Scientist: The target is a bacteriocin immunity protein, and the binder is a 79-residue minibinder.

Target sequence: MNKKLKLRAKQSLQNEAEITDKIVEIALKEAKDLTKNLPLPEALILDIAMFRLKLLLKIEPTELDLILFRDALKMADKFNENGEIVSNSLYGMRKSEFL

Starting binder sequence: MTLKEFLEEVLEQVDKWLEKARKLQKKVEEAEKNGEPADPKDKYNFEVAKGLYIAYDEAAEAARILVESYERREKKENN

Folding the sequences together gives this model.
Amino acid sequence: MNKKLKLRAKQSLQNEAEITDKIVEIALKEAKDLTKNLPLPEALILDIAMFRLKLLLKIEPTELDLILFRDALKMADKFNENGEIVSNSLYGMRKSEFL
Amino acid sequence: MTLKEFLEEVLEQVDKWLEKARKLQKKVEEAEKNGEPADPKDKYNFEVAKGLYIAYDEAAEAARILVESYERREKKENN
């Protein structure tokens, strides 16, 4: 997960000198803490971590970053309230399309 | 960092972008009231600030709902 976040950040931010393994680890830890280590799809945790990474780097998030963050938090709420593993979530629906 | 602490940071961004949008809107309106075309850069920056304000506000609402969800679960688990 750390390598995936670092790769996504390097592709998105164009300032590799500020993207250290330490700040990537902090962003991922905070994303997992914010979601209380709920068993969320990796992609949702990475979306939360990317938003947090931008805030740590003092880089203004885009509207897309905020939408992805918002939607990841909405999904976290569904997991927390309902204990749903696979429901109408985008990731769960994609797997069921091939039954 | 707790989700409540993070929500407070997001709410600060909501206020920041709302204030920026209001200042830009007022600047555009005052130019047009004086019969002059508003600076296209100011119009563009207003739309950007408005978009960011809305996006932050929606993210803050999602965070608040999740905070309340955690509090209900913690109360249930502690009793």

Where does the binder sit?

Colleague: On a mostly helical surface, where the target's hydrophobic L34, F51, L55, L66, F69 and L73 lie among polar residues such as K36, R70, D77 and N80. All structures and binding outcomes here are computed, with no experiment behind them.

Scientist: Take S69R, in the binder's second helix. The serine hydrogen-bonds to the target's D77, N80 and E81. What does arginine do?

Colleague: It is predicted to destabilize the complex severely. The mutant cannot be placed reliably, so its contacts are unknown. Arginine might seem suited to acidic neighbors, but it is probably too long for a spot where a small hydroxyl bonds at close range.

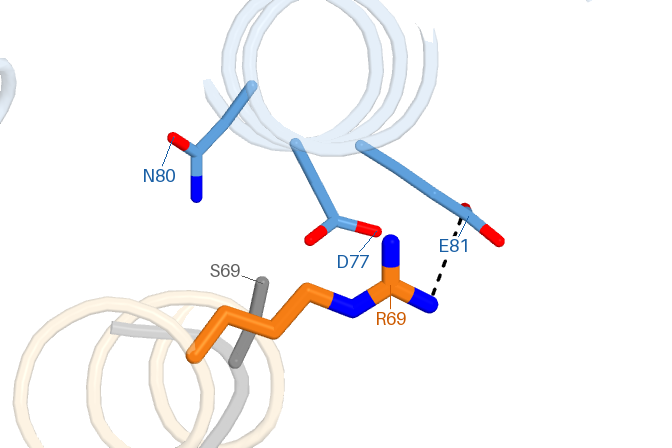
S69R beside the target's D77, N80 and E81, with the old side chain gray, the new one orange and target residues blue. In every panel, a dashed line is a polar contact in that particular model; the discussion ignores those that don't recur across predictions.

Scientist: A turn further along, the binder's R72 forms a salt bridge with the target's E81. What about R72Y?

Colleague: That mutation is predicted to weaken binding. No dependable bound arrangement emerges, but tyrosine has no positive charge, so losing the ion pair is a plausible cause.

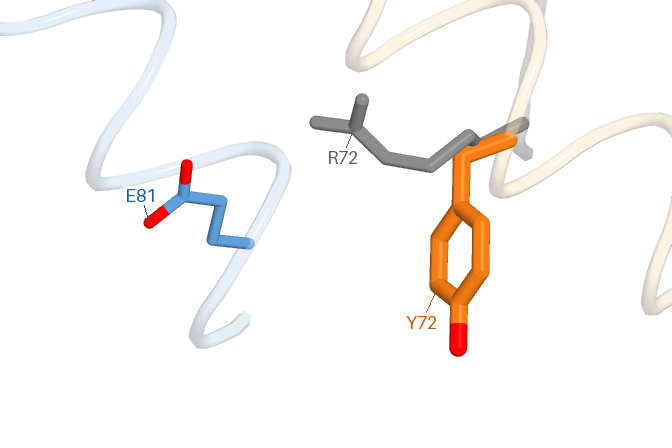
R72Y with the target's E81.

Scientist: The binder's Y70 hydrogen-bonds to the backbone of the target's L34 and rests against T35, K36 and N80. How does Y70E fare?

Colleague: Binding is predicted to weaken greatly, and the binder's position becomes uncertain. Glutamate could in principle pair with the target's K36, but it lacks both the broad ring and the hydroxyl donor, which likely matter more.

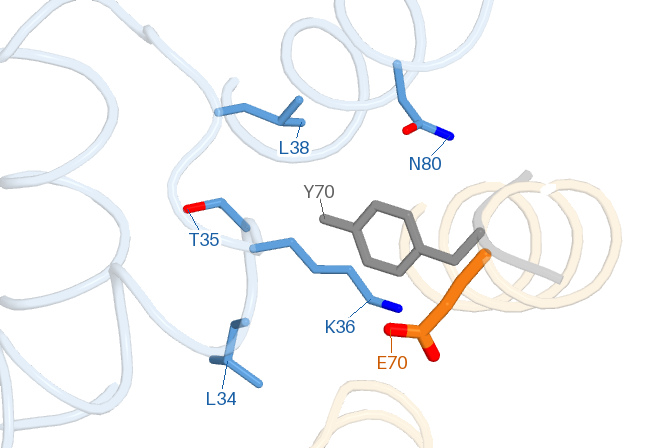
Y70E laid onto the parent's pose, with the target's L34, T35, K36, L38 and N80.

Scientist: R64, also in the binder's second helix, has no lasting contact with the target. What happens with R64A?

Colleague: It is predicted to stabilize the complex, and it joins the parent sequence. Alanine makes no steady contact either, though the target's L73 now meets the binder's L66 instead of A62. Alanine favors helices and may let this one settle differently, but the contacts offer no direct explanation.

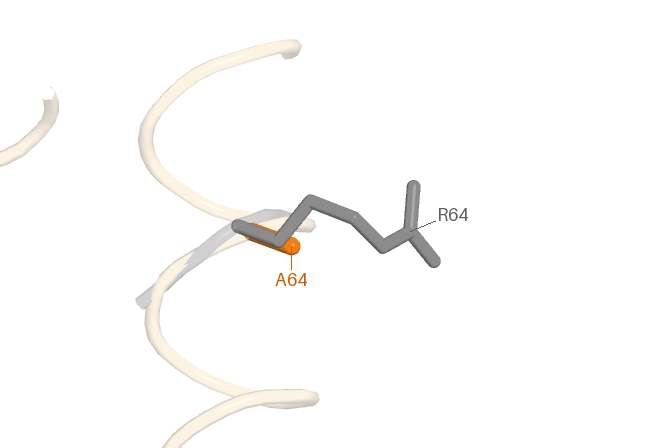
R64A, with no target residue near enough to be drawn.

Scientist: On that new parent, suppose R72L replaces the arginine that pairs with the target's E81.

Colleague: The prediction is weaker binding. Leucine only grazes the target's E84, and the binder's S69 also loses its hydrogen bond to E81. Both leucine and tyrosine remove the charge, which suggests that it helps hold this end of the helix.

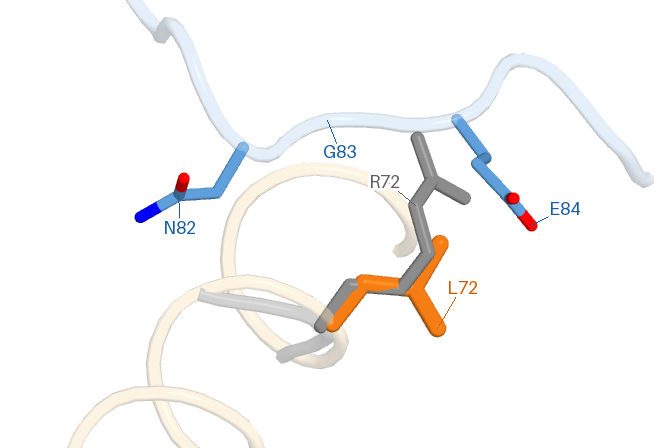
R72L with the parent laid onto the mutant's pose, showing the target's N82, G83 and E84.

Scientist: And Y70R, replacing the ring that lies along the target's T35, K36 and N80 and bonds to the L34 backbone?

Colleague: The complex is predicted to be much less stable, with no trustworthy placement. Arginine can donate hydrogen bonds, but its flexible chain probably cannot reproduce the ring's fit, and it brings positive charge near the target's K36.

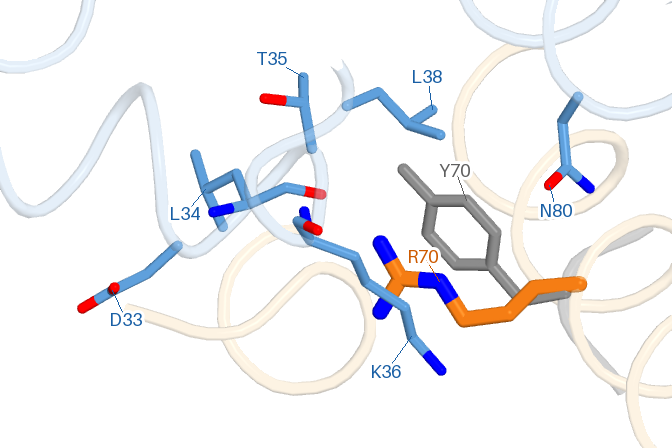
Y70R laid onto the parent's pose, among the target's D33, L34, T35, K36, L38 and N80.

Scientist: T2, in the binder's opening loop, only brushes the target's L34. What does T2I do?

Colleague: It is predicted to weaken binding sharply, leaving the bound structure unresolved. So faint a contact doesn't explain that. Threonine often caps the start of a helix, which isoleucine cannot do, so the cost may lie within the binder itself.

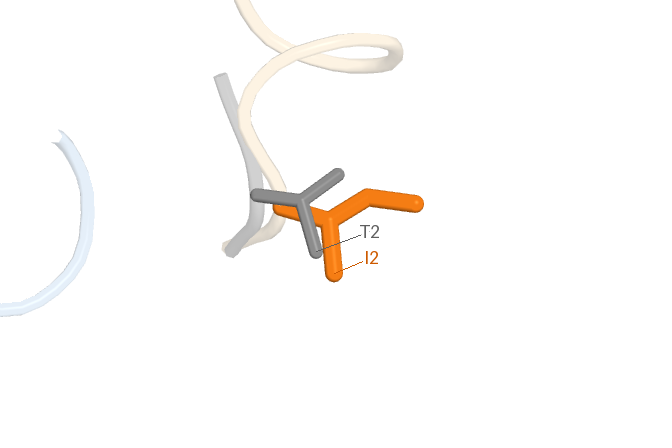
T2I, with no target residue within drawing distance.

Scientist: Next door, L3 in the binder's first helix leans on the target's L34. How about L3F?

Colleague: A large destabilization is predicted. Phenylalanine still meets L34, and other contacts even appear: the binder's M1 and L18 touch the target's R52 and F98, respectively, and the binder's D15 pairs with the target's R94. These don't account for the loss, though the bulkier ring may fit less comfortably than leucine.

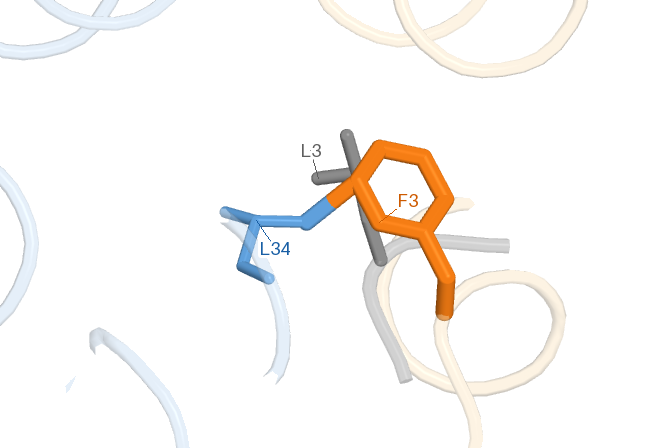
L3F with the parent laid onto the mutant's pose, beside the target's L34.

Scientist: A63, in the binder's second helix, makes glancing contact with the target's L73. What comes of A63V?

Colleague: It is predicted to destabilize the complex badly, and no reliable contacts can be read. Valine's branched side chain may crowd a closely fitted spot, and it is also less at home in a helix than alanine.

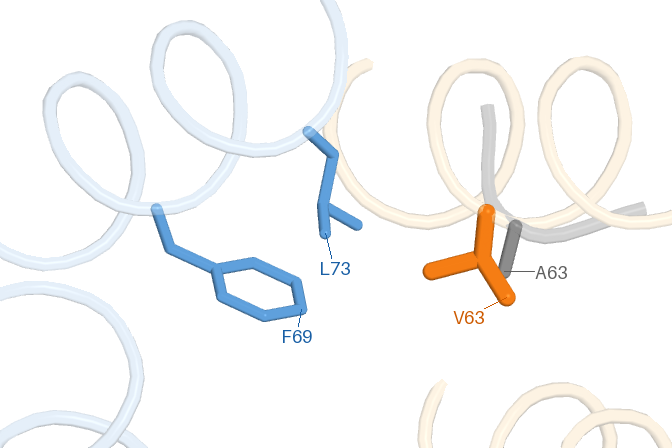
A63V near the target's F69 and L73.

Scientist: V10, in the binder's first helix, has no consistent partner on the target. And V10I?

Colleague: That one is predicted to strengthen binding greatly, so the parent sequence now carries V10I/R64A. Isoleucine reaches the target's F69, which the binder's F6 and A59 also touch. The extra methyl group probably fills a gap in this hydrophobic cluster.

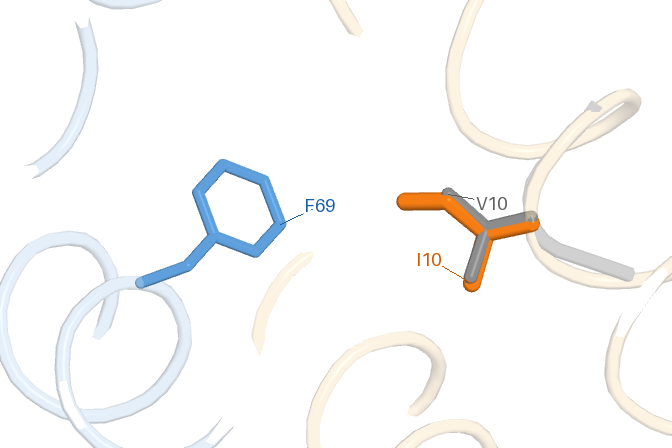
V10I with the target's F69.

Scientist: In this parent, the binder's L52 lies against the target's E63. What is the effect of L52A?

Colleague: Much weaker binding is predicted. Alanine has no steady contact, and the binder's A55 loses touch with E63 too, although the binder's E9 gains a salt bridge to the target's R52. Leucine likely covers the nonpolar stem of E63 and supports this edge of the interface.

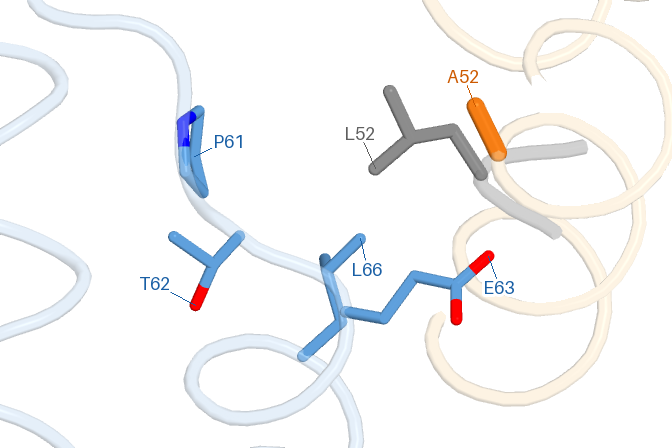
L52A with the target's P61, T62, E63 and L66.

Scientist: What about Y70H? It puts a different ring where tyrosine meets the target's L34 backbone, T35, K36 and N80.

Colleague: Histidine is predicted to destabilize the complex heavily, and the binder has no well-defined position. Its shorter side chain probably cannot reach the backbone while covering the same surface, so an aromatic ring alone seems insufficient.

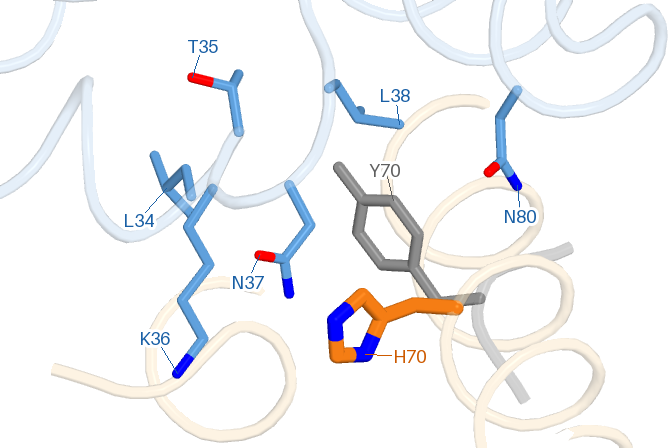
Y70H among the target's L34, T35, K36, N37, L38 and N80.

Scientist: And L3Y, at the binder leucine that touches the target's L34?

Colleague: It is predicted to weaken binding by a wide margin. There is no dependable structure to inspect, but with phenylalanine also faring poorly, the position seems to prefer a smaller aliphatic side chain to a ring.

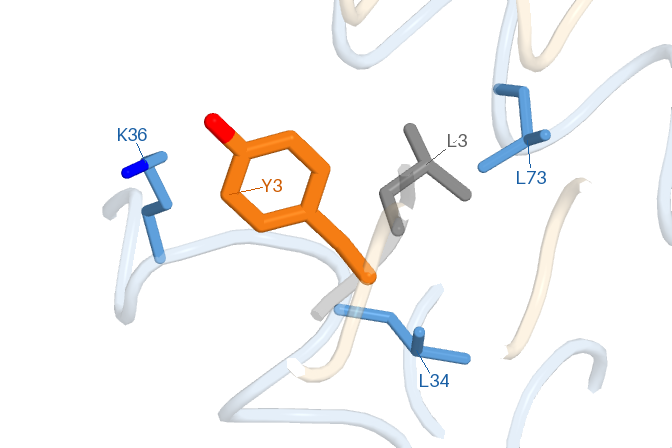
L3Y laid onto the parent's pose, with the target's L34, K36 and L73.

Scientist: The binder's E58 forms a salt bridge with the target's R70. How does the E58Q mutant compare?

Colleague: Its complex is predicted to be less stable. Glutamine keeps a hydrogen bond to R70, and the binder's E9 picks up a salt bridge with the target's R52. Since the side chain's shape hardly changes, the missing negative charge is the likely cost.

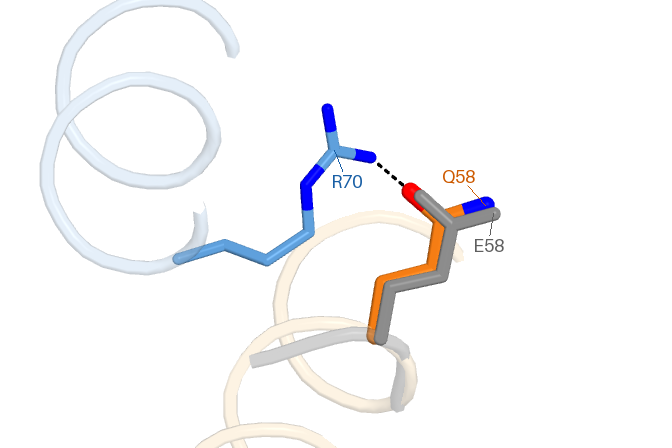
E58Q with the target's R70.

Scientist: With V10I/R64A in place, what does Y70E do? It again removes the tyrosine contacting the target's L34, T35, K36 and N80.

Colleague: Here too it is predicted to weaken binding drastically, with no credible placement. The gains elsewhere apparently cannot make up for the ring and its hydrogen bond.

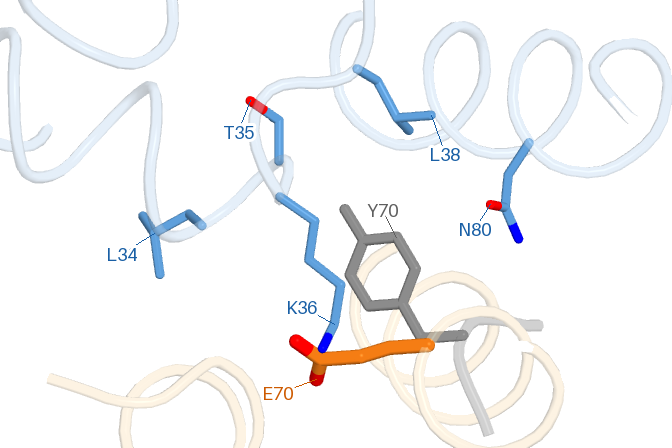
Y70E laid onto the V10I/R64A parent's pose, with the target's L34, T35, K36, L38 and N80.

Scientist: In the parent, the binder's M1 just skims the target's D33, L34 and R52. What about M1W?

Colleague: The mutation is predicted to destabilize the complex greatly. Tryptophan settles against the target's E30 and R52, and the binder shifts on the target. Accommodating the large ring may pull the rest of the interface out of alignment.

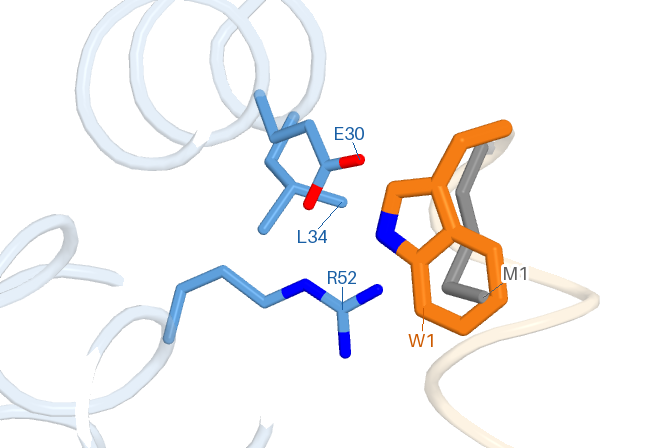
M1W with the target's E30, L34 and R52.

Scientist: Which variant ranks highest overall?

Colleague: V10I/R64A, which is predicted to bind far more strongly than the starting binder, through a confidently modelled interface.

Its sequence: MTLKEFLEEILEQVDKWLEKARKLQKKVEEAEKNGEPADPKDKYNFEVAKGLYIAYDEAAEAAAILVESYERREKKENN

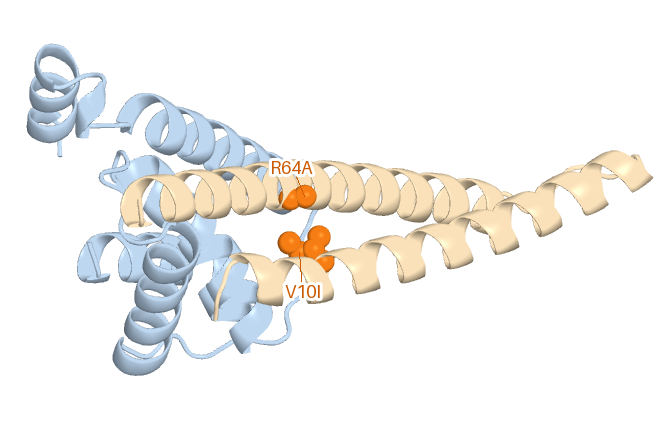
The whole V10I/R64A complex, with the target pale blue, the binder pale orange and the side chains that differ from the start as orange spheres.

Scientist: So what does this target want from a binder?

Colleague: The predictions favor a closely fitted hydrophobic center. The binder's F6 covers the target's L34, F51, R52, L55 and F69, and isoleucine at binder position 10 adds to the cover of F69. The binder's A55, Y56, A59, A62 and L66 line the target helix running from E63 to D77, though their roles, like that of F6, rest on contacts alone. Leucine is favored at binder positions 3 and 52, and alanine at 63 and 64.

Around that center, they favor specific polar partners on the binder: tyrosine at 70 for the target's L34 backbone and neighboring residues, a small serine at 69 for D77 and N80, and glutamate at 58 for R70. Arginine is preferred at binder position 72, although its salt bridge is not a steady feature of the top design.

They argue against replacing the binder's Y70, removing the charge at 58 or 72, trimming L52, swapping T2 for isoleucine, or adding bulk at 1, 3, 63 or 69. The one enlargement they reward is a small one, which brings a hydrophobic side chain within reach of the target's F69.